The target was a bacterial HicA family toxin from a type II toxin-antitoxin system.

Target sequence: MTGMPVITSKIMIEFLSSLGFKQKRHKGSHKFFRHPDGRTTTVPDHKGEDLGRGITNKILKDAEVTINDFINWR

Starting antibody Fv, numbered sequentially along each chain: VH: EVQLVQSGAEVKKPGSSVKVSCKASGYLSTNVRIHWVRQAPGQGLEWIGEIYVGSGNTKYNQKFKDRATLTVDKSTSTAYMELSSLRSEDTAVYYCARHDIMAPYFSLDVWGQGTLVTVSS VL: DIQMTQSPSSVSASVGDRVTITCKASQSIEDAYAWYQQKPGKSPKLLIYKADNLQSGVPSRFSDSGSGTDFTLTISSLQPEDFATYFCQQYRKRPVTFGGGTKVEIK

Predicted structure:
């Protein structure tokens, strides 16, 4: 009942989609997302792998939301 | 229902500053941006800038970058817009408006009632 | 900056008429736009966000269409309470910009 939830690329993509980001292109294992208001981010999609904390923080910063916004969404 | 209530009308002299407040009823969520838009008499709408409540981060229309300052006080659920070096062409109604960043699309869905700022000698 | 050119600047119409307002962006904004209604002495009110999404409580006689650079707002059967000024707005890029407005007057 205790550990932080695992943050996979799938969960992050679901979160970005809930914020209104749309996948615009795919280059190799990286997916590019753009919000209609001009925000953009890139999510590495390495099947089944957890996102590193550095990448997670960058994606949240690009999306202009906080880790608490993500946690409250989940 | 969230409401945004703005401070009252002001009459200012050229060269002075004005600070307009915008208080949210209840709690101002950290996942909200407050936008500031003005409307000169008989004119259209002009965007001044926005502030993200959660981080304090701001974006400004380049036209106002050197004169406008947007702040937020989370403890009072109040956003502020300060405009310095006022000129007669700054005479306008100033609006605050809410943008819920958690919504999937951009919209200014709640507006304050507006604050008339008159700049005259 | 993306300019939003709105036309007509005003229109006089009778109750029951179909009214069409157009807005043209200086570059593609895809579907990143909204429409607002403003009655005299009041703040703007959101009508439509992201093409074809009516704000809650907005009558179904309001609709919009368009893509890329050209957009229209249609009032299918004008009612007395629709007397107002209407603005388009793009949010594709900062600064957020608005059309110049269309004043709808009831004959």
């Amino acid at each position: 009942m205790t550990g932080m939830p695992v943050i996979t690329s799938k969960i992050m993509i679901e979160f970005l989609s809930s914020l209104g980001f749309k996948q615009k292109r795919h280059k190799g294992s990286h997916k590019f997302f753009r919000h209609p208001d001009g925000r953009t981010t890139t999510v590495p999609d390495h099947k089944g792998e957890d996102l590193g904390r550095g990448i997670t923080n960058k994606i949240l910063k690009d999306a202009e939301v906080t880790i608490n916004d993500f946690i409250n969404w989940r | 229902e969230v409401q945004l209530v703005q401070s009252g009308a002001e009459v200012k002299k050229p060269g002075s500053s004005v600070k307009v407040s915008c208080k949210a009823s209840g709690y101002l969520s950290t996942n909200v941006r407050i936008h500031w838009v003005r409307q000169a008499p008989g004119q259209g709408l002009e965007w001044i800038g926005e502030i993200y409540v959660g981080s304090g981060n701001t974006k400004y229309n380049q036209k106002f970058k050197d004169r406008a300052t947007l702040t937020v006080d989370k403890s009072t659920s109040t956003a502020y817009m300060e405009l310095s070096s006022l000129r007669s062409e700054d005479t306008a109604v100033y609006y605050c408006a809410r943008h819920d960043i958690m919504a999937p699309y951009f919209s200014l869905d709640v507006w304050g009632q507006g604050t008339l700022v008159t700049v005259s000698s | 900056d993306i300019q939003m050119t709105q036309s007509p600047s005003s229109v006089s119409a009778s109750v029951g008429d179909r009214v069409t307002i157009t807005c043209k962006a200086s570059q593609s904004i895809e579907d990143a736009y909204a429409w607002y209604q403003q009655k005299p002495g009041k703040s703007p009110k959101l009508l439509i966000y992201k093409a074809d999404n009516l704000q809650s409580g907005v009558p179904s006689r309001f609709s919009d269409s368009g893509s890329g650079t050209d957009f229209t707002l249609t009032i299918s059967s004008l009612q007395p309470e629709d007397f107002a000024t209407y603005f388009c707005q793009q949010y594709r890029k900062r600064p957020v910009t608005f059309g110049g407005g269309t004043k709808v007057e009831i004959k």

All structures and binding effects described here were predicted by computation, and none was measured.

## Candidate 1

VH T30K + VL Y91K replaced a threonine that grazed target Asp69 and a tyrosine that rested against target Asp37. The candidate scored below its parent sequence, the starting design. No reliable binding geometry emerged, so the contacts could not explain the loss.

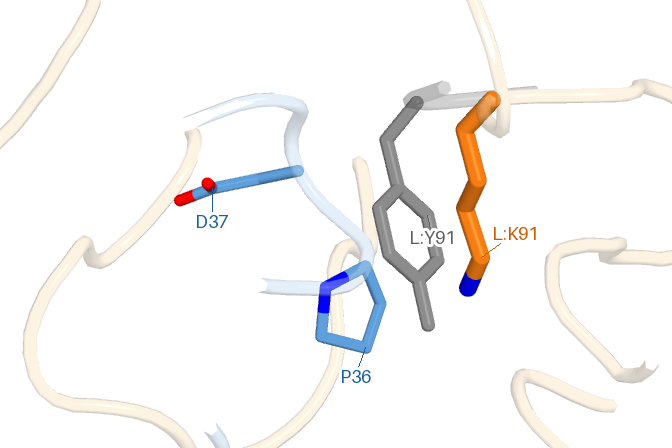
VL Y91K near target Pro36 and Asp37, with the old side chain gray, the new one orange and the target blue. Here and below, any dashes link polar atoms that lie close in one sampled model; the discussion ignores those that don't recur across predictions.

## Candidate 2

Before VH Y52D + VL E30D + VL R94Y, VH Tyr52 hydrogen-bonded to target Asp69, VL Glu30 formed a salt bridge with target Arg34, and VL Arg94 brushed target Asp37. This combination scored far below the parent sequence and could not be placed with confidence. The new VH Asp52 may have been repelled by target Glu64 and Asp69, though it was not tested alone.

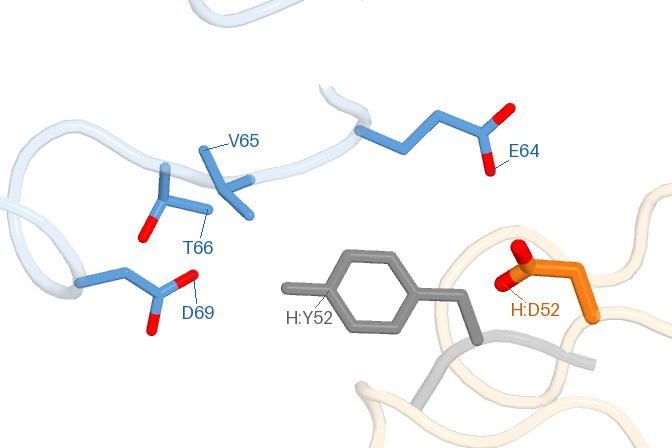
VH Y52D beside target Glu64, Val65, Thr66 and Asp69.

## Candidate 3

VL A32V + VL Y91F changed residues lying against target Pro36 and Asp37, respectively. The pair scored below the parent sequence. Both replacements were chemically modest, but the modelled complex was too uncertain to reveal a cause.

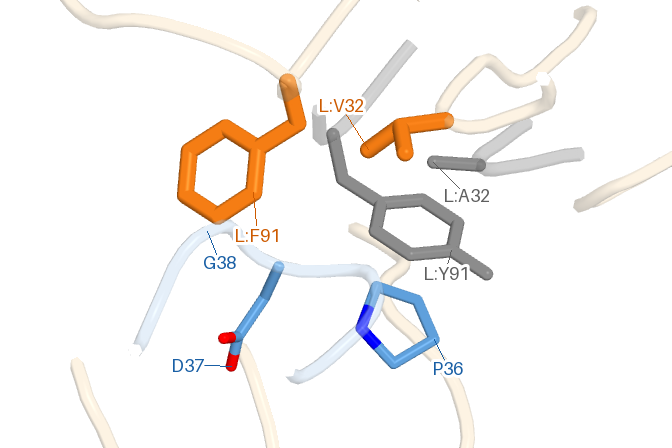
VL A32V + VL Y91F with target Pro36, Asp37 and Gly38.

## Candidate 4

VH N31K + VH Y52N altered two neighbors of target Asp69: the asparagine touched it lightly and the tyrosine hydrogen-bonded to it. Scoring above the starting design, this candidate became the parent sequence.

VH Lys31 formed a salt bridge with target Asp69, VH Asn52 hydrogen-bonded to target Glu64, and the antibody shifted. VH His99 now packed against and hydrogen-bonded to target Asp37, and the VH Ile101 backbone bonded to target Arg39. VH Lys59 lost its salt bridge with target Glu64, while VL Ala32 and Tyr91 left target Pro36 and Asp37. The gain may have come from closer engagement of CDR-H3, but neither replacement could be credited alone.

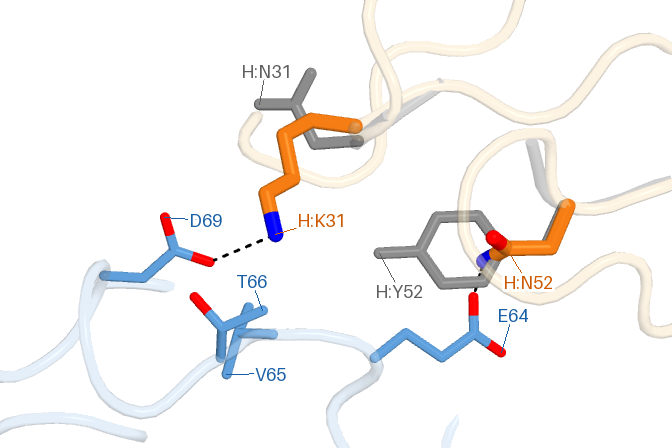
VH N31K + VH Y52N near target Glu64 and Asp69, with the old binder laid onto the new pose.

## Candidate 5

In VH P104M + VL Y91L, the outgoing proline skimmed target Leu19, Gly20, His35 and Pro36, and the tyrosine leaned on target Pro36. The result scored below the parent sequence. VH Met104 met target Gly20 and VL Leu91 met target Asp37, but VH Met102 lost its packing against target Val65. That hydrophobic contact may have been worth more than the new ones.

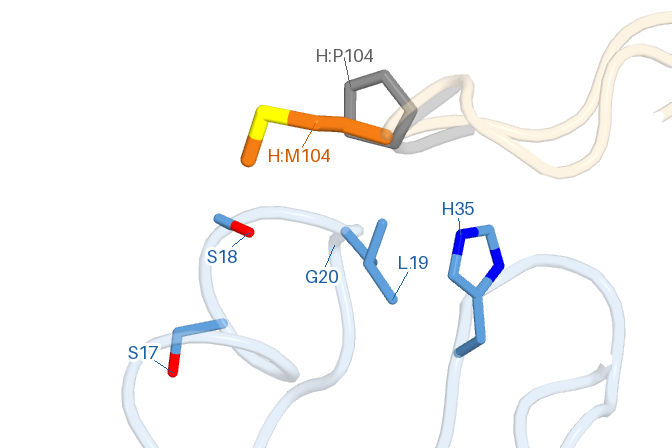
VH P104M beside target Ser17 to Gly20 and His35.

## Candidate 6

VH I101V + VH A103I replaced residues whose backbones hydrogen-bonded to target Arg39 and His35, respectively. It scored below the parent sequence. Both bonds survived, and packing was added between VH Val101 and target Arg39 and between VH Lys31 and target Asp69. The contacts did not explain the decline.

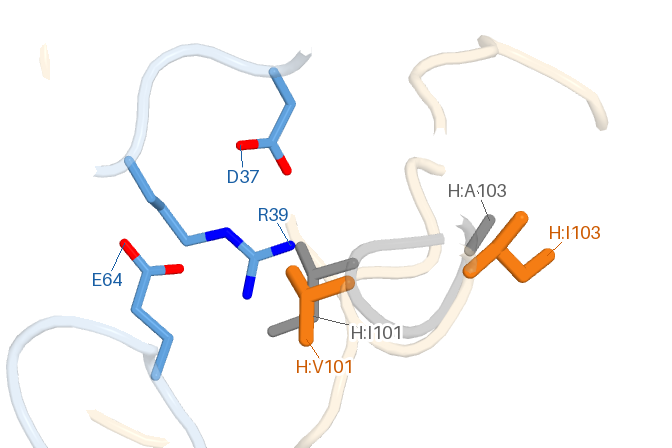
VH I101V + VH A103I with target Asp37, Arg39 and Glu64.

## Candidate 7

VH A103T + VL R94N changed the alanine whose backbone bonded to target His35 and an arginine hydrogen-bonded to the backbone of target Asp37. The candidate scored about level with the parent sequence, which was retained. VH Thr103 kept the backbone bond, while VL Asn94 made no lasting contact, suggesting that the arginine's bond was dispensable here.

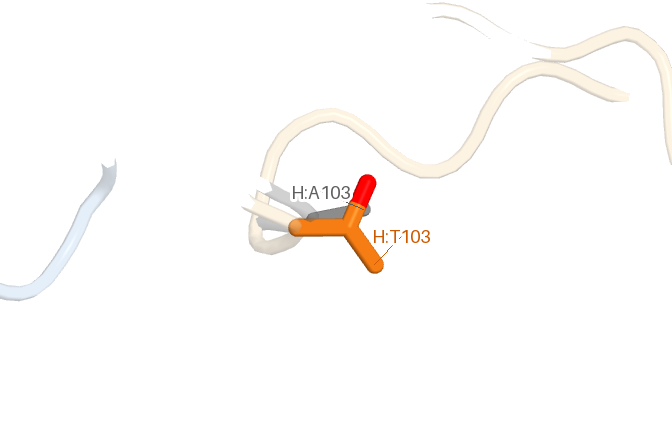
VH A103T, with no target residue close enough to be drawn.

## Candidate 8

Next came VH P104H + VH Y105S + VL R92Q. Both VH residues lightly touched target His35 and Pro36, the proline also reaching Leu19 and Gly20. VL Arg92 lay against target Arg34, despite their like charges, and bonded to it through its backbone.

The set scored below the parent sequence. VH His104 bonded to the backbone of target Ser18 and pressed against Leu19 and Gly20, while VH Ser105 remained peripheral. VL Gln92 kept only the backbone bond, and VH Met102 again left target Val65. Lost packing perhaps outweighed the relief of charge repulsion.

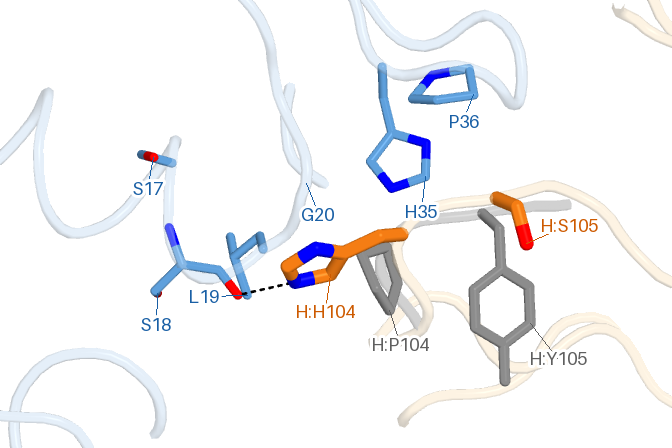
VH P104H + VH Y105S near target Ser17 to Gly20, His35 and Pro36.

## Candidate 9

VH K31T replaced the lysine salt-bridged to target Asp69. On its own, it scored below the parent sequence. Threonine merely packed against that aspartate. VL Ala32 and Tyr91 regained their starting contacts, but VH His99 lost its hold on target Asp37 and VH Ala103 its bond to target His35. A polar link from VH position 31 may therefore have helped seat CDR-H3.

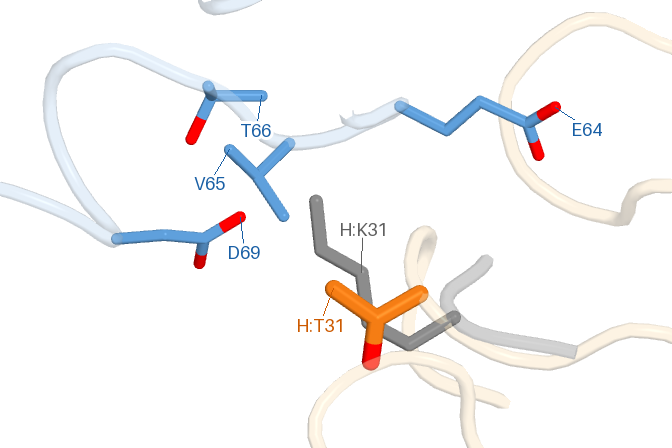
VH K31T beside target Glu64, Val65, Thr66 and Asp69.

## Candidate 10

VH H99I + VH A103Y exchanged the histidine that packed against and bonded to target Asp37, and the alanine backbone-bonded to target His35. The pair scored far below the parent sequence, with no dependable placement. Isoleucine's side chain cannot hydrogen-bond and tyrosine may have crowded the loop, so either could have contributed.

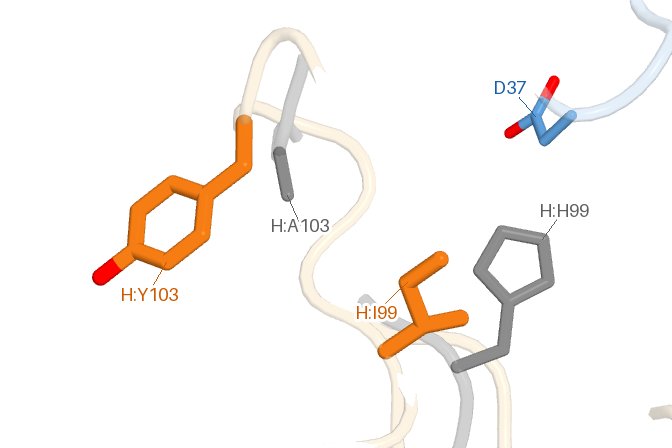
VH H99I + VH A103Y with target Asp37.

## Candidate 11

VH A103W + VH P104S + VH F106Y changed the same alanine, the loosely contacting proline beside it, and a phenylalanine resting on target Asp37. This candidate scored below the parent sequence. Its binding geometry was unresolved, leaving added bulk or altered loop shape as conjectures.

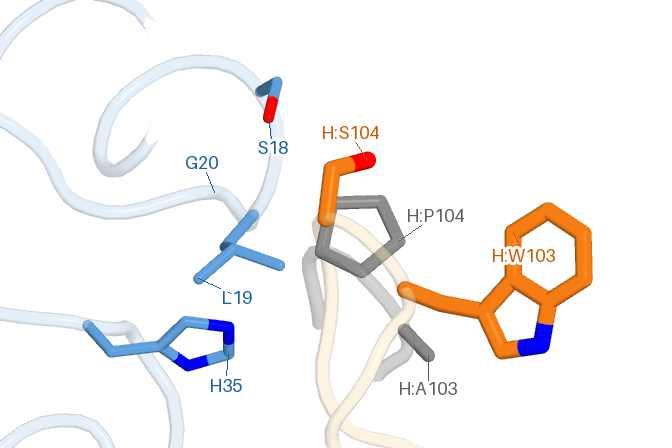
VH A103W + VH P104S near target Ser18, Leu19, Gly20 and His35.

## Candidate 12

VL A32E replaced an alanine that no longer made steady contact with the target. It scored above the parent sequence and was carried forward. The glutamate formed a salt bridge with target Arg34 and packed against target Pro36. This lone replacement accounted for the gain, probably by pairing a negative charge with an arginine that also faced the positive VL Arg92.

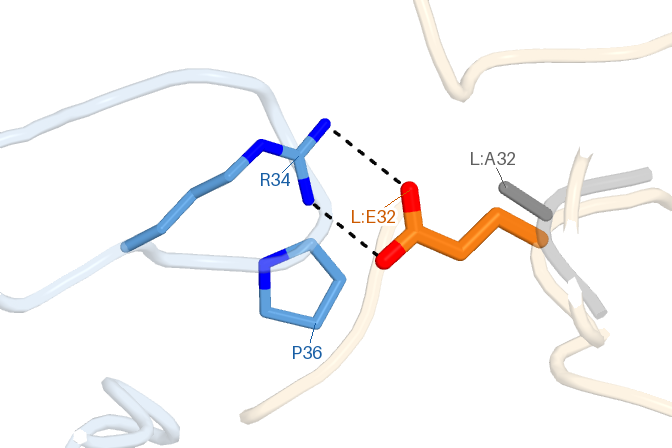
VL A32E beside target Arg34 and Pro36.

## Candidate 13

VH K31N + VH V32I + VL Y91H replaced the lysine paired with target Asp69, a valine without stable target contact, and the tyrosine on target Pro36. Together they scored above the parent sequence and were all kept. VH Asn31 hydrogen-bonded to target Asp69, VH Ile32 stayed off the target, and VL His91 just reached target Arg34 and Pro36. A neutral hydrogen bond apparently sufficed at VH position 31, but the contacts left the gain unexplained.

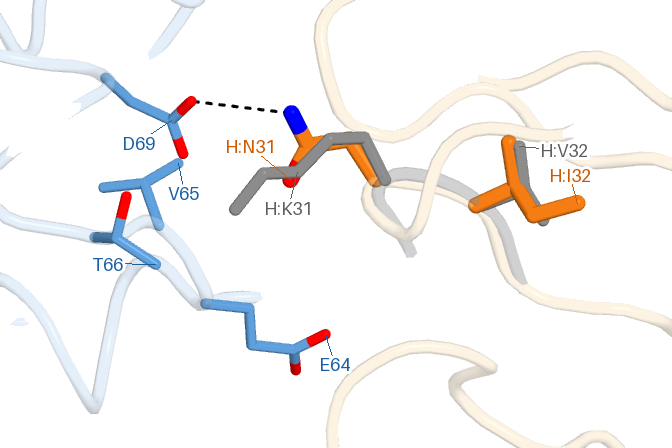
VH K31N + VH V32I with target Glu64, Val65, Thr66 and Asp69.

## Candidate 14

VH P104G + VL E32D + VL R92L altered the lightly contacting proline, the glutamate engaging target Arg34 and Pro36, and the arginine lying against target Arg34 near Lys24. The combination scored below the parent sequence. VH Gly104 kept the faint contacts, and VL Leu92 kept the packing and backbone bond to target Arg34. VL Asp32 preserved the salt bridge but lost target Pro36. Its shorter reach, or a more flexible CDR-H3, may have been responsible.

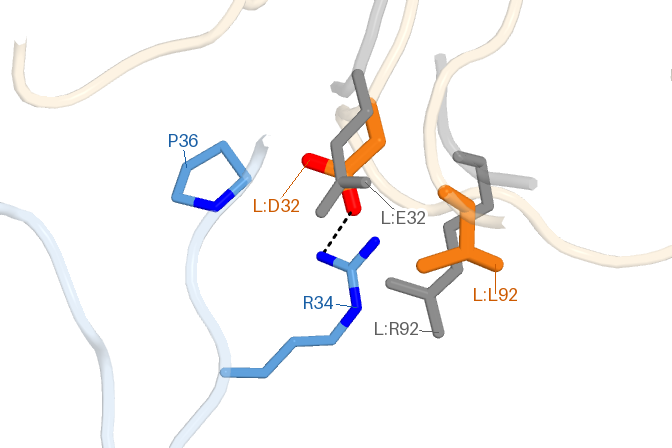
VL E32D + VL R92L near target Arg34 and Pro36.

## Candidate 15

VH N52Y + VH H99N + VL E32V replaced polar partners of target Glu64, Asp37 and Arg34, respectively. The candidate scored far below the parent sequence, and no trustworthy complex was predicted. Disturbing these anchors together was the likely cause, although their shares could not be separated.

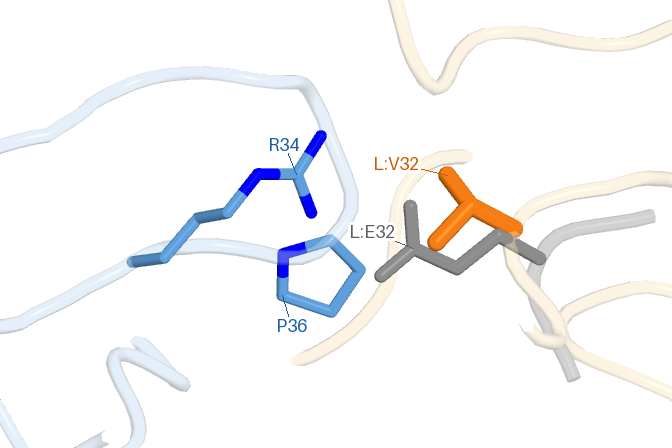
VL E32V beside target Arg34 and Pro36.

## Candidate 16

Of the residues changed by VH S55N + VL H91L + VL V96L, only the histidine had even slight regular contact, with target Arg34 and Pro36. This set scored above the parent sequence and replaced it. VH Asn55 grazed target Glu64, VL Leu91 grazed target Pro36, and VL Leu96 made no persistent contact. VH Phe106 gained packing against target Pro36, while VL Glu30 lost a salt bridge with target Lys24. The leucines may have helped indirectly by positioning CDR-H3.

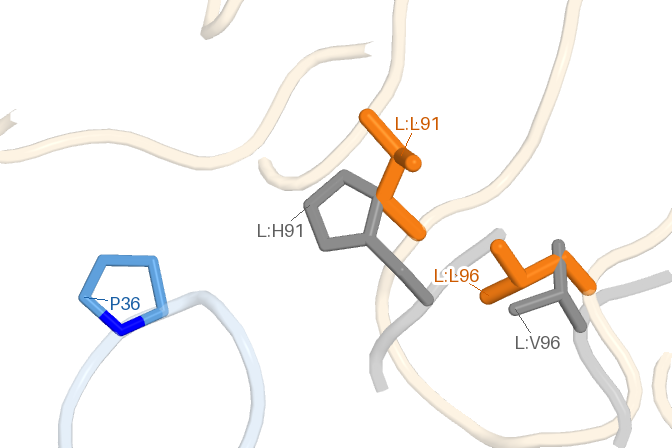
VL H91L + VL V96L with target Pro36.

## What the predictions favored

Candidate 16 was the best design overall, scoring far above the start with a confidently predicted interface. It carried VH V32I + Y52N + S55N and VL A32E + Y91L + V96L, with VH position 31 restored to asparagine.

Final sequence: VH: EVQLVQSGAEVKKPGSSVKVSCKASGYLSTNIRIHWVRQAPGQGLEWIGEINVGNGNTKYNQKFKDRATLTVDKSTSTAYMELSSLRSEDTAVYYCARHDIMAPYFSLDVWGQGTLVTVSS VL: DIQMTQSPSSVSASVGDRVTITCKASQSIEDEYAWYQQKPGKSPKLLIYKADNLQSGVPSRFSDSGSGTDFTLTISSLQPEDFATYFCQQLRKRPLTFGGGTKVEIK

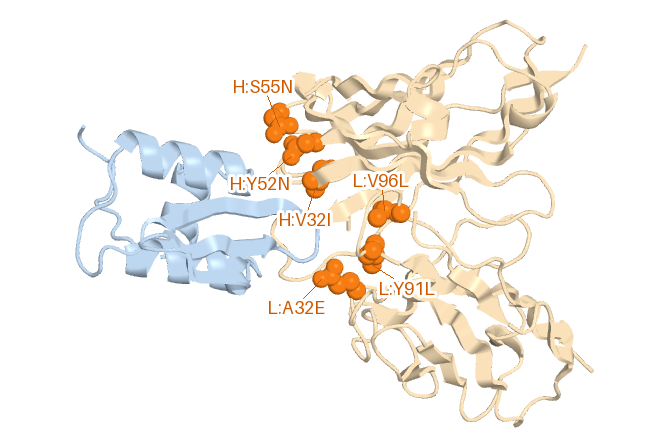
The final complex, with the target pale blue, the binder pale orange and side chains differing from the start as orange spheres.

The predictions favored polar partners for the target's acidic residues: asparagine or lysine at VH 31 for Asp69, VH Arg33 and Asn52 for Glu64, and VH His99 for Asp37. The clearest single gain came from glutamate at VL 32, which complemented target Arg34.

Hydrophobic side chains supplied the packing, with VH Met102 against target Leu19, Val65 and Asp69, and VH Phe106 against target Pro36 and Asp37. The backbones of VH Ile101, VH Ala103 and VL Arg92 bonded to target Arg39, His35 and Arg34, respectively, suggesting that loop shape also mattered.

The predictions disfavored threonine at VH 31. On the less direct evidence of combined replacements, they also argued against aspartate at VH 52, losing VH His99 or Pro104, bulky residues at VH 103, and valine or aspartate at VL 32.